The binder covers an acidic patch on diphthamide biosynthesis protein 3, where a carboxylate-rich stretch near the N-terminus lies beside a few aromatic and aliphatic side chains. All structures and outcomes here come from computation, and none has been measured.

Target sequence: MSYDEVEIEDMQWNEDLKAFTYSCPCGDLFQITLEELKAGEDIAHCPSCTLYISVIYDPADFQDTEPKPPDIVPPMEPPTAVA

Starting design, a helical minibinder of 94 residues: SNREKRAKFRKYRPMIRELVEKYAPEIFGRISSPRAAARVFANRVARELARRVPKADLDIARSVTNTQVMKSNISPSLKMLVVADTRRAFAAAQ

Predicted starting complex, target first:
């Protein structure tokens, strides 16, 4: 049974990992890569523990990946740079 | 279906955001023990939502509650305590 269900819009995009991330209770991040989403996966695993979350998204958003993944990335511009 | 589930997330989000914004400062501002505060918060939200949300939608309501808690301005360790307690509190409310 998954730890939780999370809409992909509430996850954070990580450009280096090419993955959506979400905070895990163990202190690490659940991760699901763009390639996994394109393959129809809906489970984001934590790399440090056995927990996982169900990722809720529209599979059509990842069909034949567009050059601009940001269209489906939550509106998380690098806002931590905001003064 | 995913489309129907997403529609229910959006349906309940405004109400649940308001509940979290109402109860968080009240409870976390008045109860100094993090474990006790998390328990009181989780129980209060779960009982309120059990009265207002159809039983079939309580799992969605729990997930929306967790997302709103994760967006709030409380400490990360308190966020994790609350999210853990909402699993128990919502199960008990069903």
């Amino acid at each position: 049974m998954s730890y939780d269900e999370v809409e992909i819009e509430d996850m954070q995009w990580n450009e280096d990992l090419k993955a959506f991330t979400y905070s895990c209770p163990c202190g690490d991040l659940f991760q699901i890569t763009l390639e996994e989403l394109k393959a129809g996966e809906d489970i984001a695993h934590c790399p440090s523990c056995t927990l996982y979350i169900s990722v809720i998204y529209d599979p059509a958003d990842f069909q034949d990946t567009e050059p601009k993944p940001p269209d489906i990335v939550p509106p998380m511009e690098p806002p931590t740079a905001v003064a | 279906s995913n489309r129907e589930k997403r529609a229910k997330f959006r349906k309940y989000r405004p109400m649940i955001r308001e509940l979290v914004e109402k109860y968080a400062p009240e409870i976390f501002g008045r109860i100094s023990s993090p474990r006790a505060a998390a328990r009181v918060f989780a129980n209060r939200v779960a009982r309120e939502l059990a009265r207002r949300v159809p039983k079939a939608d309580l799992d969605i309501a729990r997930s929306v509650t967790n997302t709103q808690v994760m967006k709030s301005n409380i400490s990360p360790s308190l966020k994790m305590l609350v999210v853990a307690d909402t699993r128990r509190a919502f199960a008990a409310a069903q």

The binder's helix 1 lies against the target's E5, E7, E9, I56 and Y57, helix 3 meets D4, E5 and D10, and helix 4 reaches Y3 and P25. Each mutant is made from, and compared with, the best design so far, called the incumbent. Swaps are always in the binder.

What happens with R to N at position 87? Predicted affinity is essentially unchanged. In helix 4, the arginine rests against the target's Y3 and hydrogen-bonds to its backbone, whereas the shorter asparagine hardly reaches it. Elsewhere, binder R13 gains a salt bridge to target D10, while binder D59 comes near the like-charged target E5. Gains and losses may cancel, and the starting design stays.

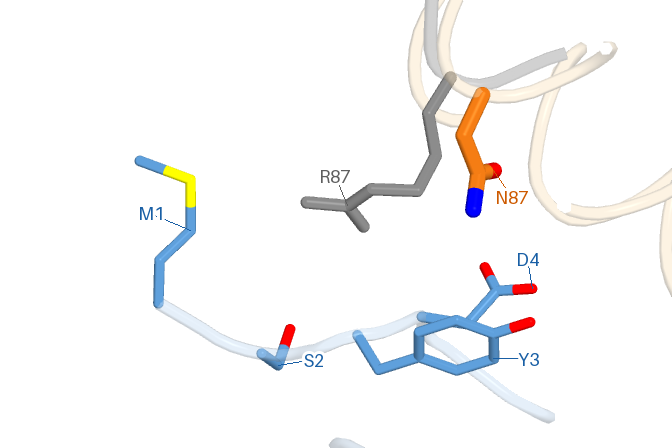
R to N at position 87 near target Y3 and D4, with the old side chain gray, the new one orange and target residues blue. Each close-up shows one of several predicted models, with close polar atoms joined by dashes; a bond that most other predictions lack is treated as absent in the text.

What does V to W at position 83 do? The mutant is predicted to bind about as well as the incumbent. This helix 4 valine touches only the target's Y3, while tryptophan also reaches P25, F30, L51 and I53. Other contacts form too, but binder R87 stops leaning on Y3. A wider hydrophobic footprint is not automatically an improvement, and the swap is dropped.

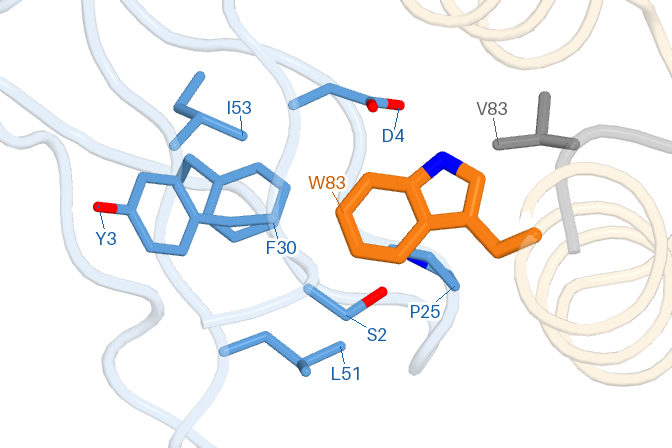
V to W at position 83, with target Y3, P25, F30, L51 and I53.

How does M to P at position 80 fare? Predicted binding holds steady. Like methionine, proline sits against the target's P25 from helix 4, and binder T67 picks up target Y22. A compact nonpolar ring seems to serve as well here as a long nonpolar chain. The incumbent stands.

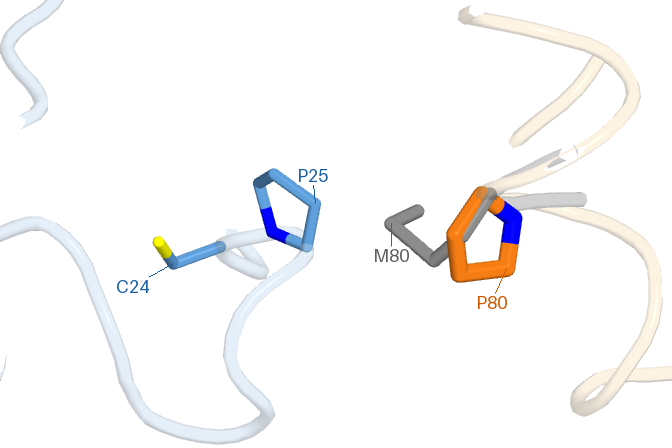
M to P at position 80, beside target C24 and P25.

And M to Q at position 80? This is a poorer predicted binder, with no reliable placement on the target. Glutamine is about as long as methionine but ends in a polar amide. Since methionine and proline are both tolerated, the target's P25 probably favors a nonpolar neighbor. Methionine stays.

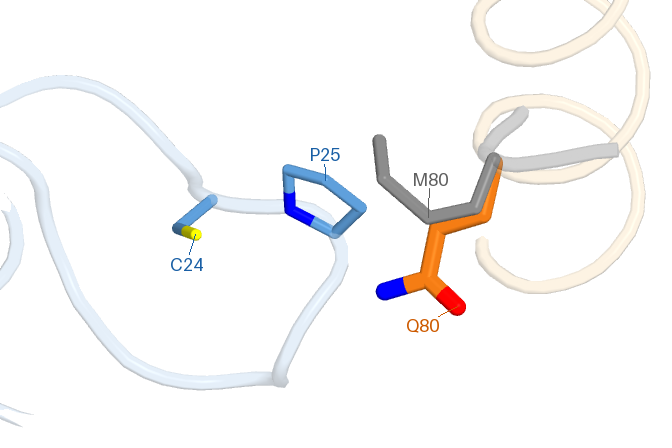
M to Q at position 80, overlaid on the earlier design's pose near target C24 and P25.

What comes of R to F at position 87? Predicted affinity increases. Phenylalanine gives up the hydrogen bond to the target's Y3 backbone but lies against both Y3 and D4, and binder R13 adds a salt bridge to target D10. That bridge also appears with N87, without benefit, so the aromatic ring is the likelier explanation. This mutant becomes the incumbent.

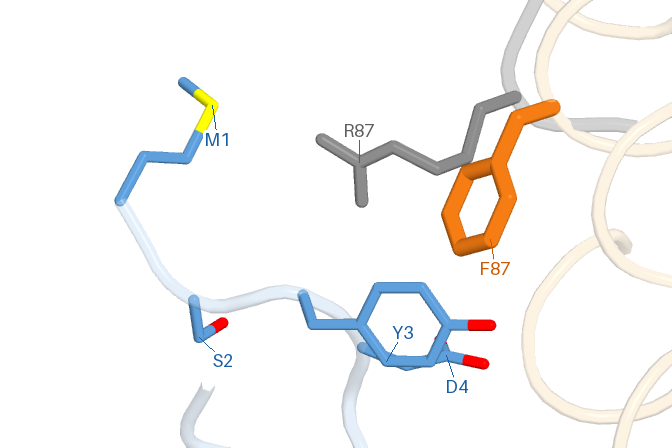
R to F at position 87, with target M1, S2, Y3 and D4.

What about T to D at position 67? The mutant is predicted to bind far worse. The helix 3 threonine sits against the target's D10, and with aspartate the complex cannot be modelled with confidence. Setting one carboxylate beside another probably causes repulsion, so threonine is retained.

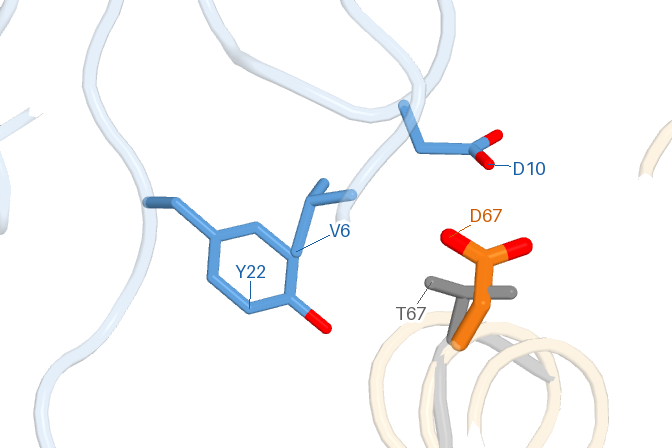
T to D at position 67, overlaid on the earlier design's pose near target V6, D10 and Y22.

What follows from F to K at position 9 together with S to R at position 63? The pair underperforms badly in silico and is discarded. In the incumbent, F9 of helix 1 covers the target's E5 and E7, while S63 of helix 3 hydrogen-bonds to D4 and touches E5. The mutant has no dependable pose. Extra positive charge evidently does not guarantee a fit to an acidic surface, though this test cannot apportion the blame.

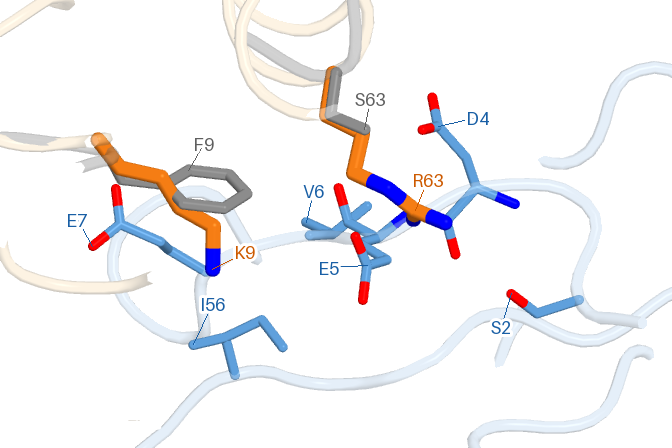
F to K at position 9 and S to R at position 63, overlaid on the earlier design's pose near target D4, E5 and E7.

How does F to L at position 9 turn out? Predicted affinity decreases sharply, and the binder's placement becomes uncertain. Leucine is still hydrophobic but lacks the broad, flat face that phenylalanine lays over the target's E5 and E7. Glutamates have nonpolar stems, and a ring may cover them better than a branched chain does. F9 remains.

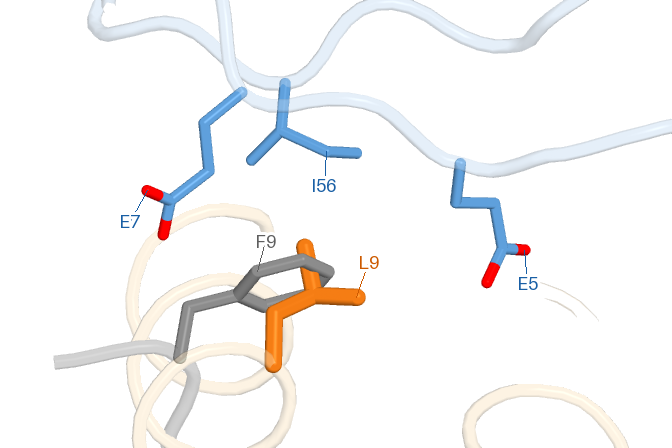
F to L at position 9, with target E5, E7 and I56.

What is the effect of F to V at position 87? The mutant is predicted to bind more weakly, and no trustworthy pose emerges. Valine is probably too short to span the target's Y3 and D4 as phenylalanine does, and its branching suits a helix less well. Nonpolar character alone seems insufficient, and F87 is kept.

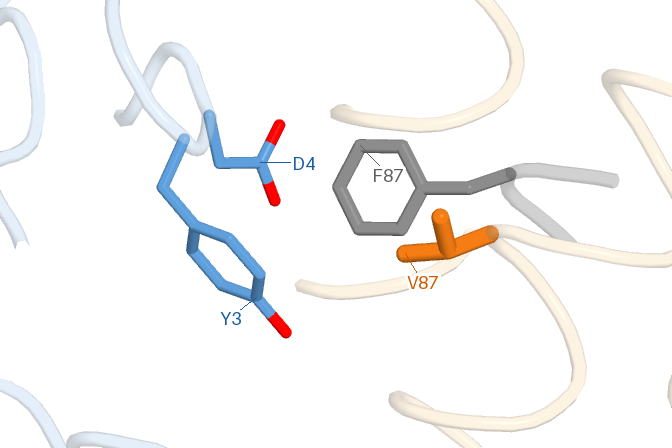
F to V at position 87, beside target Y3 and D4.

What does S in place of F bring, that is, F to S at position 9? It gives a much poorer predicted binder, which cannot be placed reliably. Serine offers almost none of the surface that covers the target's E5 and E7. Taken with the leucine result, this suggests a need for the ring's size and shape. The incumbent is unchanged.

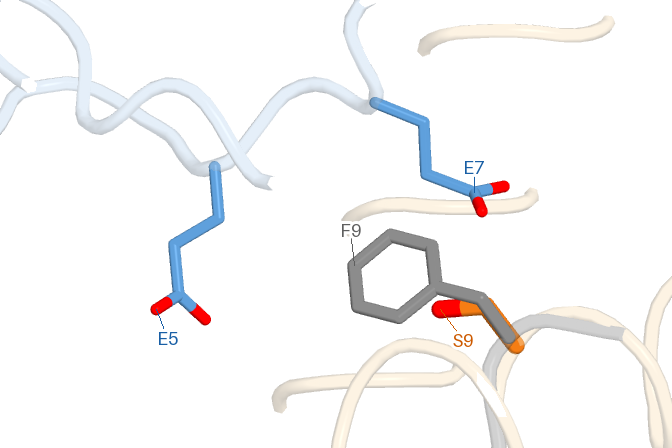
F to S at position 9, overlaid on the earlier design's pose near target E5 and E7.

What happens with R to K at position 13? The mutant outperforms the incumbent in silico. From helix 1, arginine forms salt bridges with the target's E7 and D10, and lysine keeps both while adding E9. Binder R6 gives up its own bridge to E9, and binder T67 gains contact with target V6. Lysine's compact charged tip may fit better among the three carboxylates. K13 is carried forward.

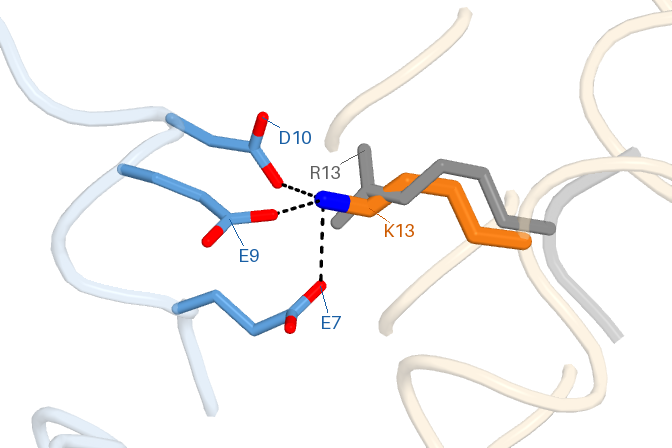
R to K at position 13, with target E7, E9 and D10.

How does S to H at position 63 fare? Predicted binding is far worse. Serine's small hydroxyl hydrogen-bonds to the target's D4, close against E5, whereas the histidine mutant finds no convincing pose. Histidine can also form hydrogen bonds, but its ring may be too bulky for this spot. Serine stays.

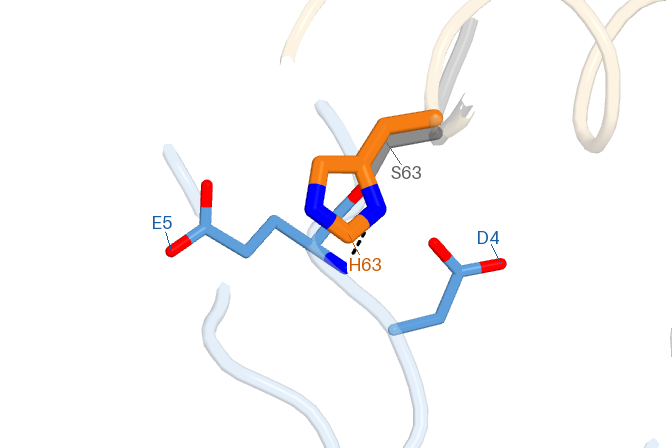
S to H at position 63, beside target D4 and E5.

What comes of N to W at position 2 along with S to D at position 33? The double mutant is predicted to bind more tightly and takes over as incumbent. At the start of helix 1, asparagine by now only grazes the target's Y57 and P59, while tryptophan lies across Y57, D58 and P59. Position 33, in a loop, makes no lasting target contact with either residue.

Elsewhere, binder R10 gains a salt bridge to target E7, binder R6 leaves target Y57 and D58, and binder S63 leaves target E5. The large ring against tyrosine and proline is a plausible cause, but neither swap is tested alone.

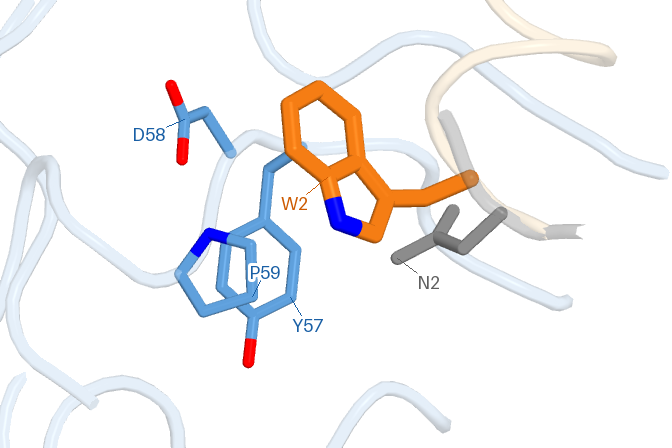
N to W at position 2, with target Y57, D58 and P59.

What about S to P at position 63? Predicted affinity decreases. Proline touches the target's E5 but has no hydroxyl to bond with D4, and it may distort helix 3. Binder R62 trades its salt bridge with D4 for a hydrogen bond to the target's Y3 backbone. Binder N66 settles against D4, but F87 loses that residue and T67 loses target D10. Serine, apparently valuable for being both small and polar, is retained.

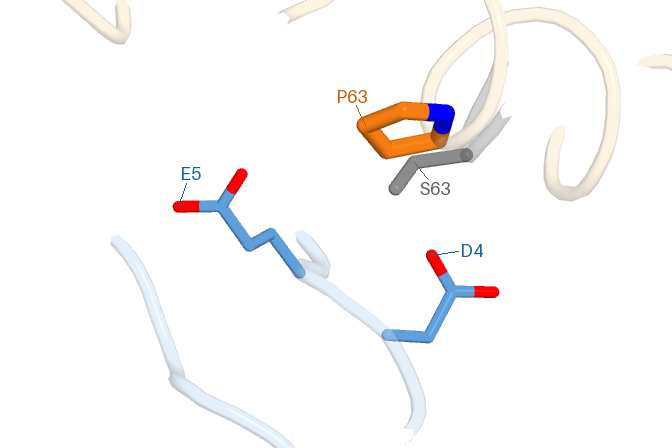
S to P at position 63, beside target D4 and E5.

What does R to M at position 10 do? The mutant is predicted to bind much more weakly. This helix 1 arginine forms salt bridges with the target's E7 and E9, while neutral methionine holds on to nothing. The binder moves, taking its R6 off target I56 and its T67 off target D10. The charge probably helps hold the helix in register, and R10 stays.

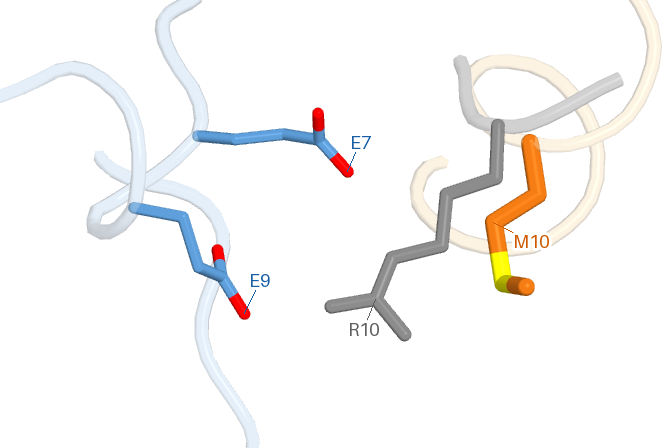
R to M at position 10, with target E7 and E9.

And R to E at position 62? This mutant falls far below the incumbent in predicted affinity. The salt bridge from helix 3 to the target's D4 disappears, and glutamate, probably repelled, finds no partner. Binder T67 also loses target D10, and binder F87 loses target Y3 and D4. The charge reversal is rejected.

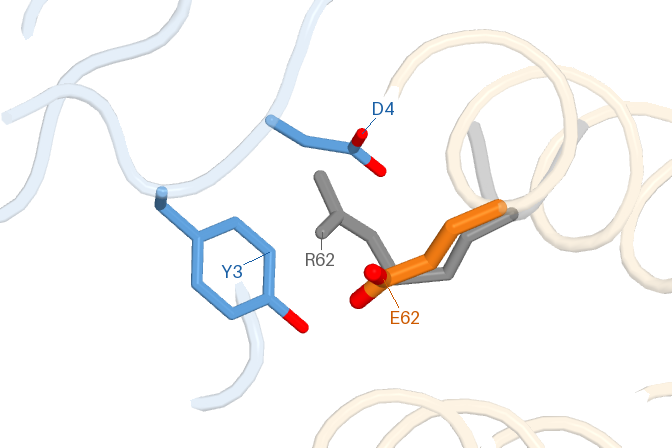
R to E at position 62, near target Y3 and D4.

What follows from K to R at position 13 combined with F to R at position 87? The result is a far poorer predicted binder, docked in a different way. R13 still bridges the target's E7, E9 and D10, but R87 does not replace the ring's contacts with Y3 and D4. The lost ring is a natural suspect, yet both swaps undo earlier gains and their effects cannot be separated here. Neither is kept.

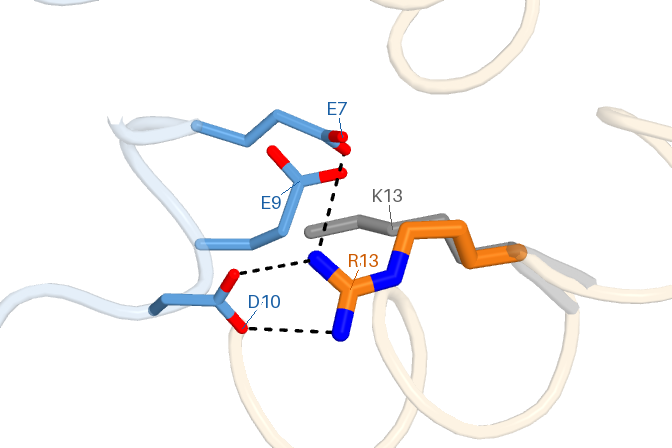
K to R at position 13, with the old binder overlaid on the new pose near target E7, E9 and D10.

How does R to Y at position 10 turn out? It underperforms heavily in silico. Tyrosine only brushes the target's E9, and both salt bridges are gone. As the binder slides, its K5 and R6 leave target I56 and its M80 leaves target P25. As with methionine, bulk seems no substitute for positive charge, so the incumbent stands.

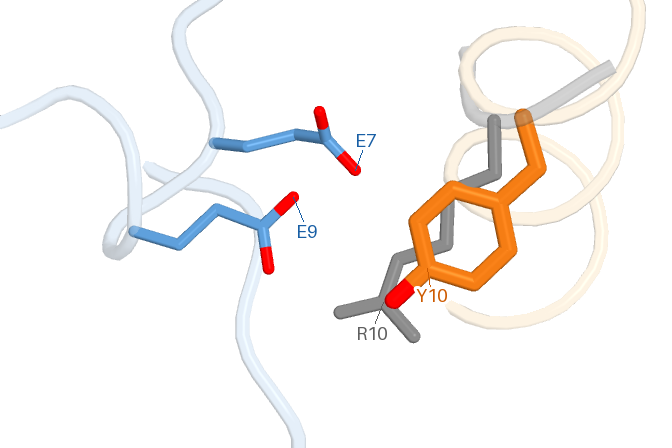
R to Y at position 10, beside target E7 and E9.

What is the effect of V to A at position 40? The mutant is predicted to bind better and becomes the incumbent. Neither residue at this helix 2 position keeps contact with the target, so the interface does not explain the gain. Alanine favors helices more than valine does and might steady the binder's fold.

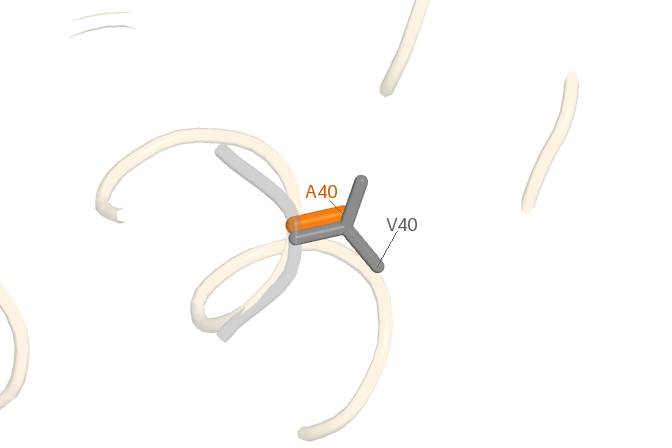
V to A at position 40, with no target residue close enough to be drawn.

That mutant is the best design overall, a far better predicted binder than the start, with a confidently modelled interface. It carries W2, K13, D33, A40 and F87.

Final sequence: SWREKRAKFRKYKPMIRELVEKYAPEIFGRISDPRAAARAFANRVARELARRVPKADLDIARSVTNTQVMKSNISPSLKMLVVADTFRAFAAAQ

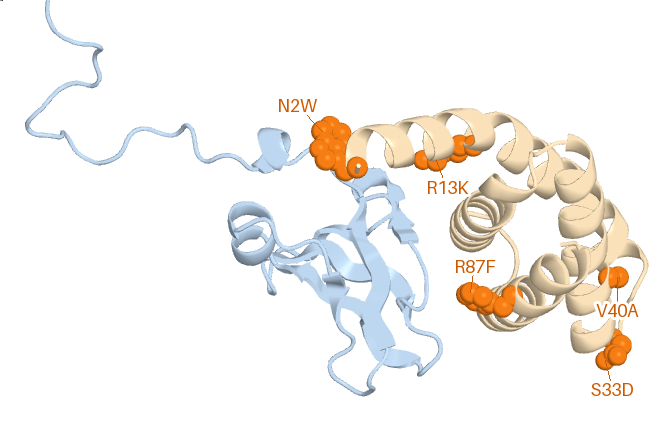
The final complex, with the target pale blue, the binder pale orange and side chains that differ from the start as orange spheres.

For this target, the predictions favor positive charges placed at particular carboxylates: binder R10 and K13 at the target's E7, E9 and D10 cluster, and binder R62 at target D4. Binder K5 and K71 also form salt bridges, to target E5 and D10, though neither is varied. Aromatic rings are favored alongside them, with binder F9 over target E5, E7 and I56, and binder F87 against target Y3 and D4. Binder W2 on target Y57 to P59 looks useful, but is tested only together with D33. Position 63 suits a small hydrogen-bonding side chain facing target D4, position 80 a nonpolar one facing target P25, and position 40, away from the interface, alanine.

The predictions argue against acidic residues at binder positions 62 and 67, neutral ones at 10, histidine or proline at 63, glutamine at 80, and smaller side chains in place of the rings at 9 and 87.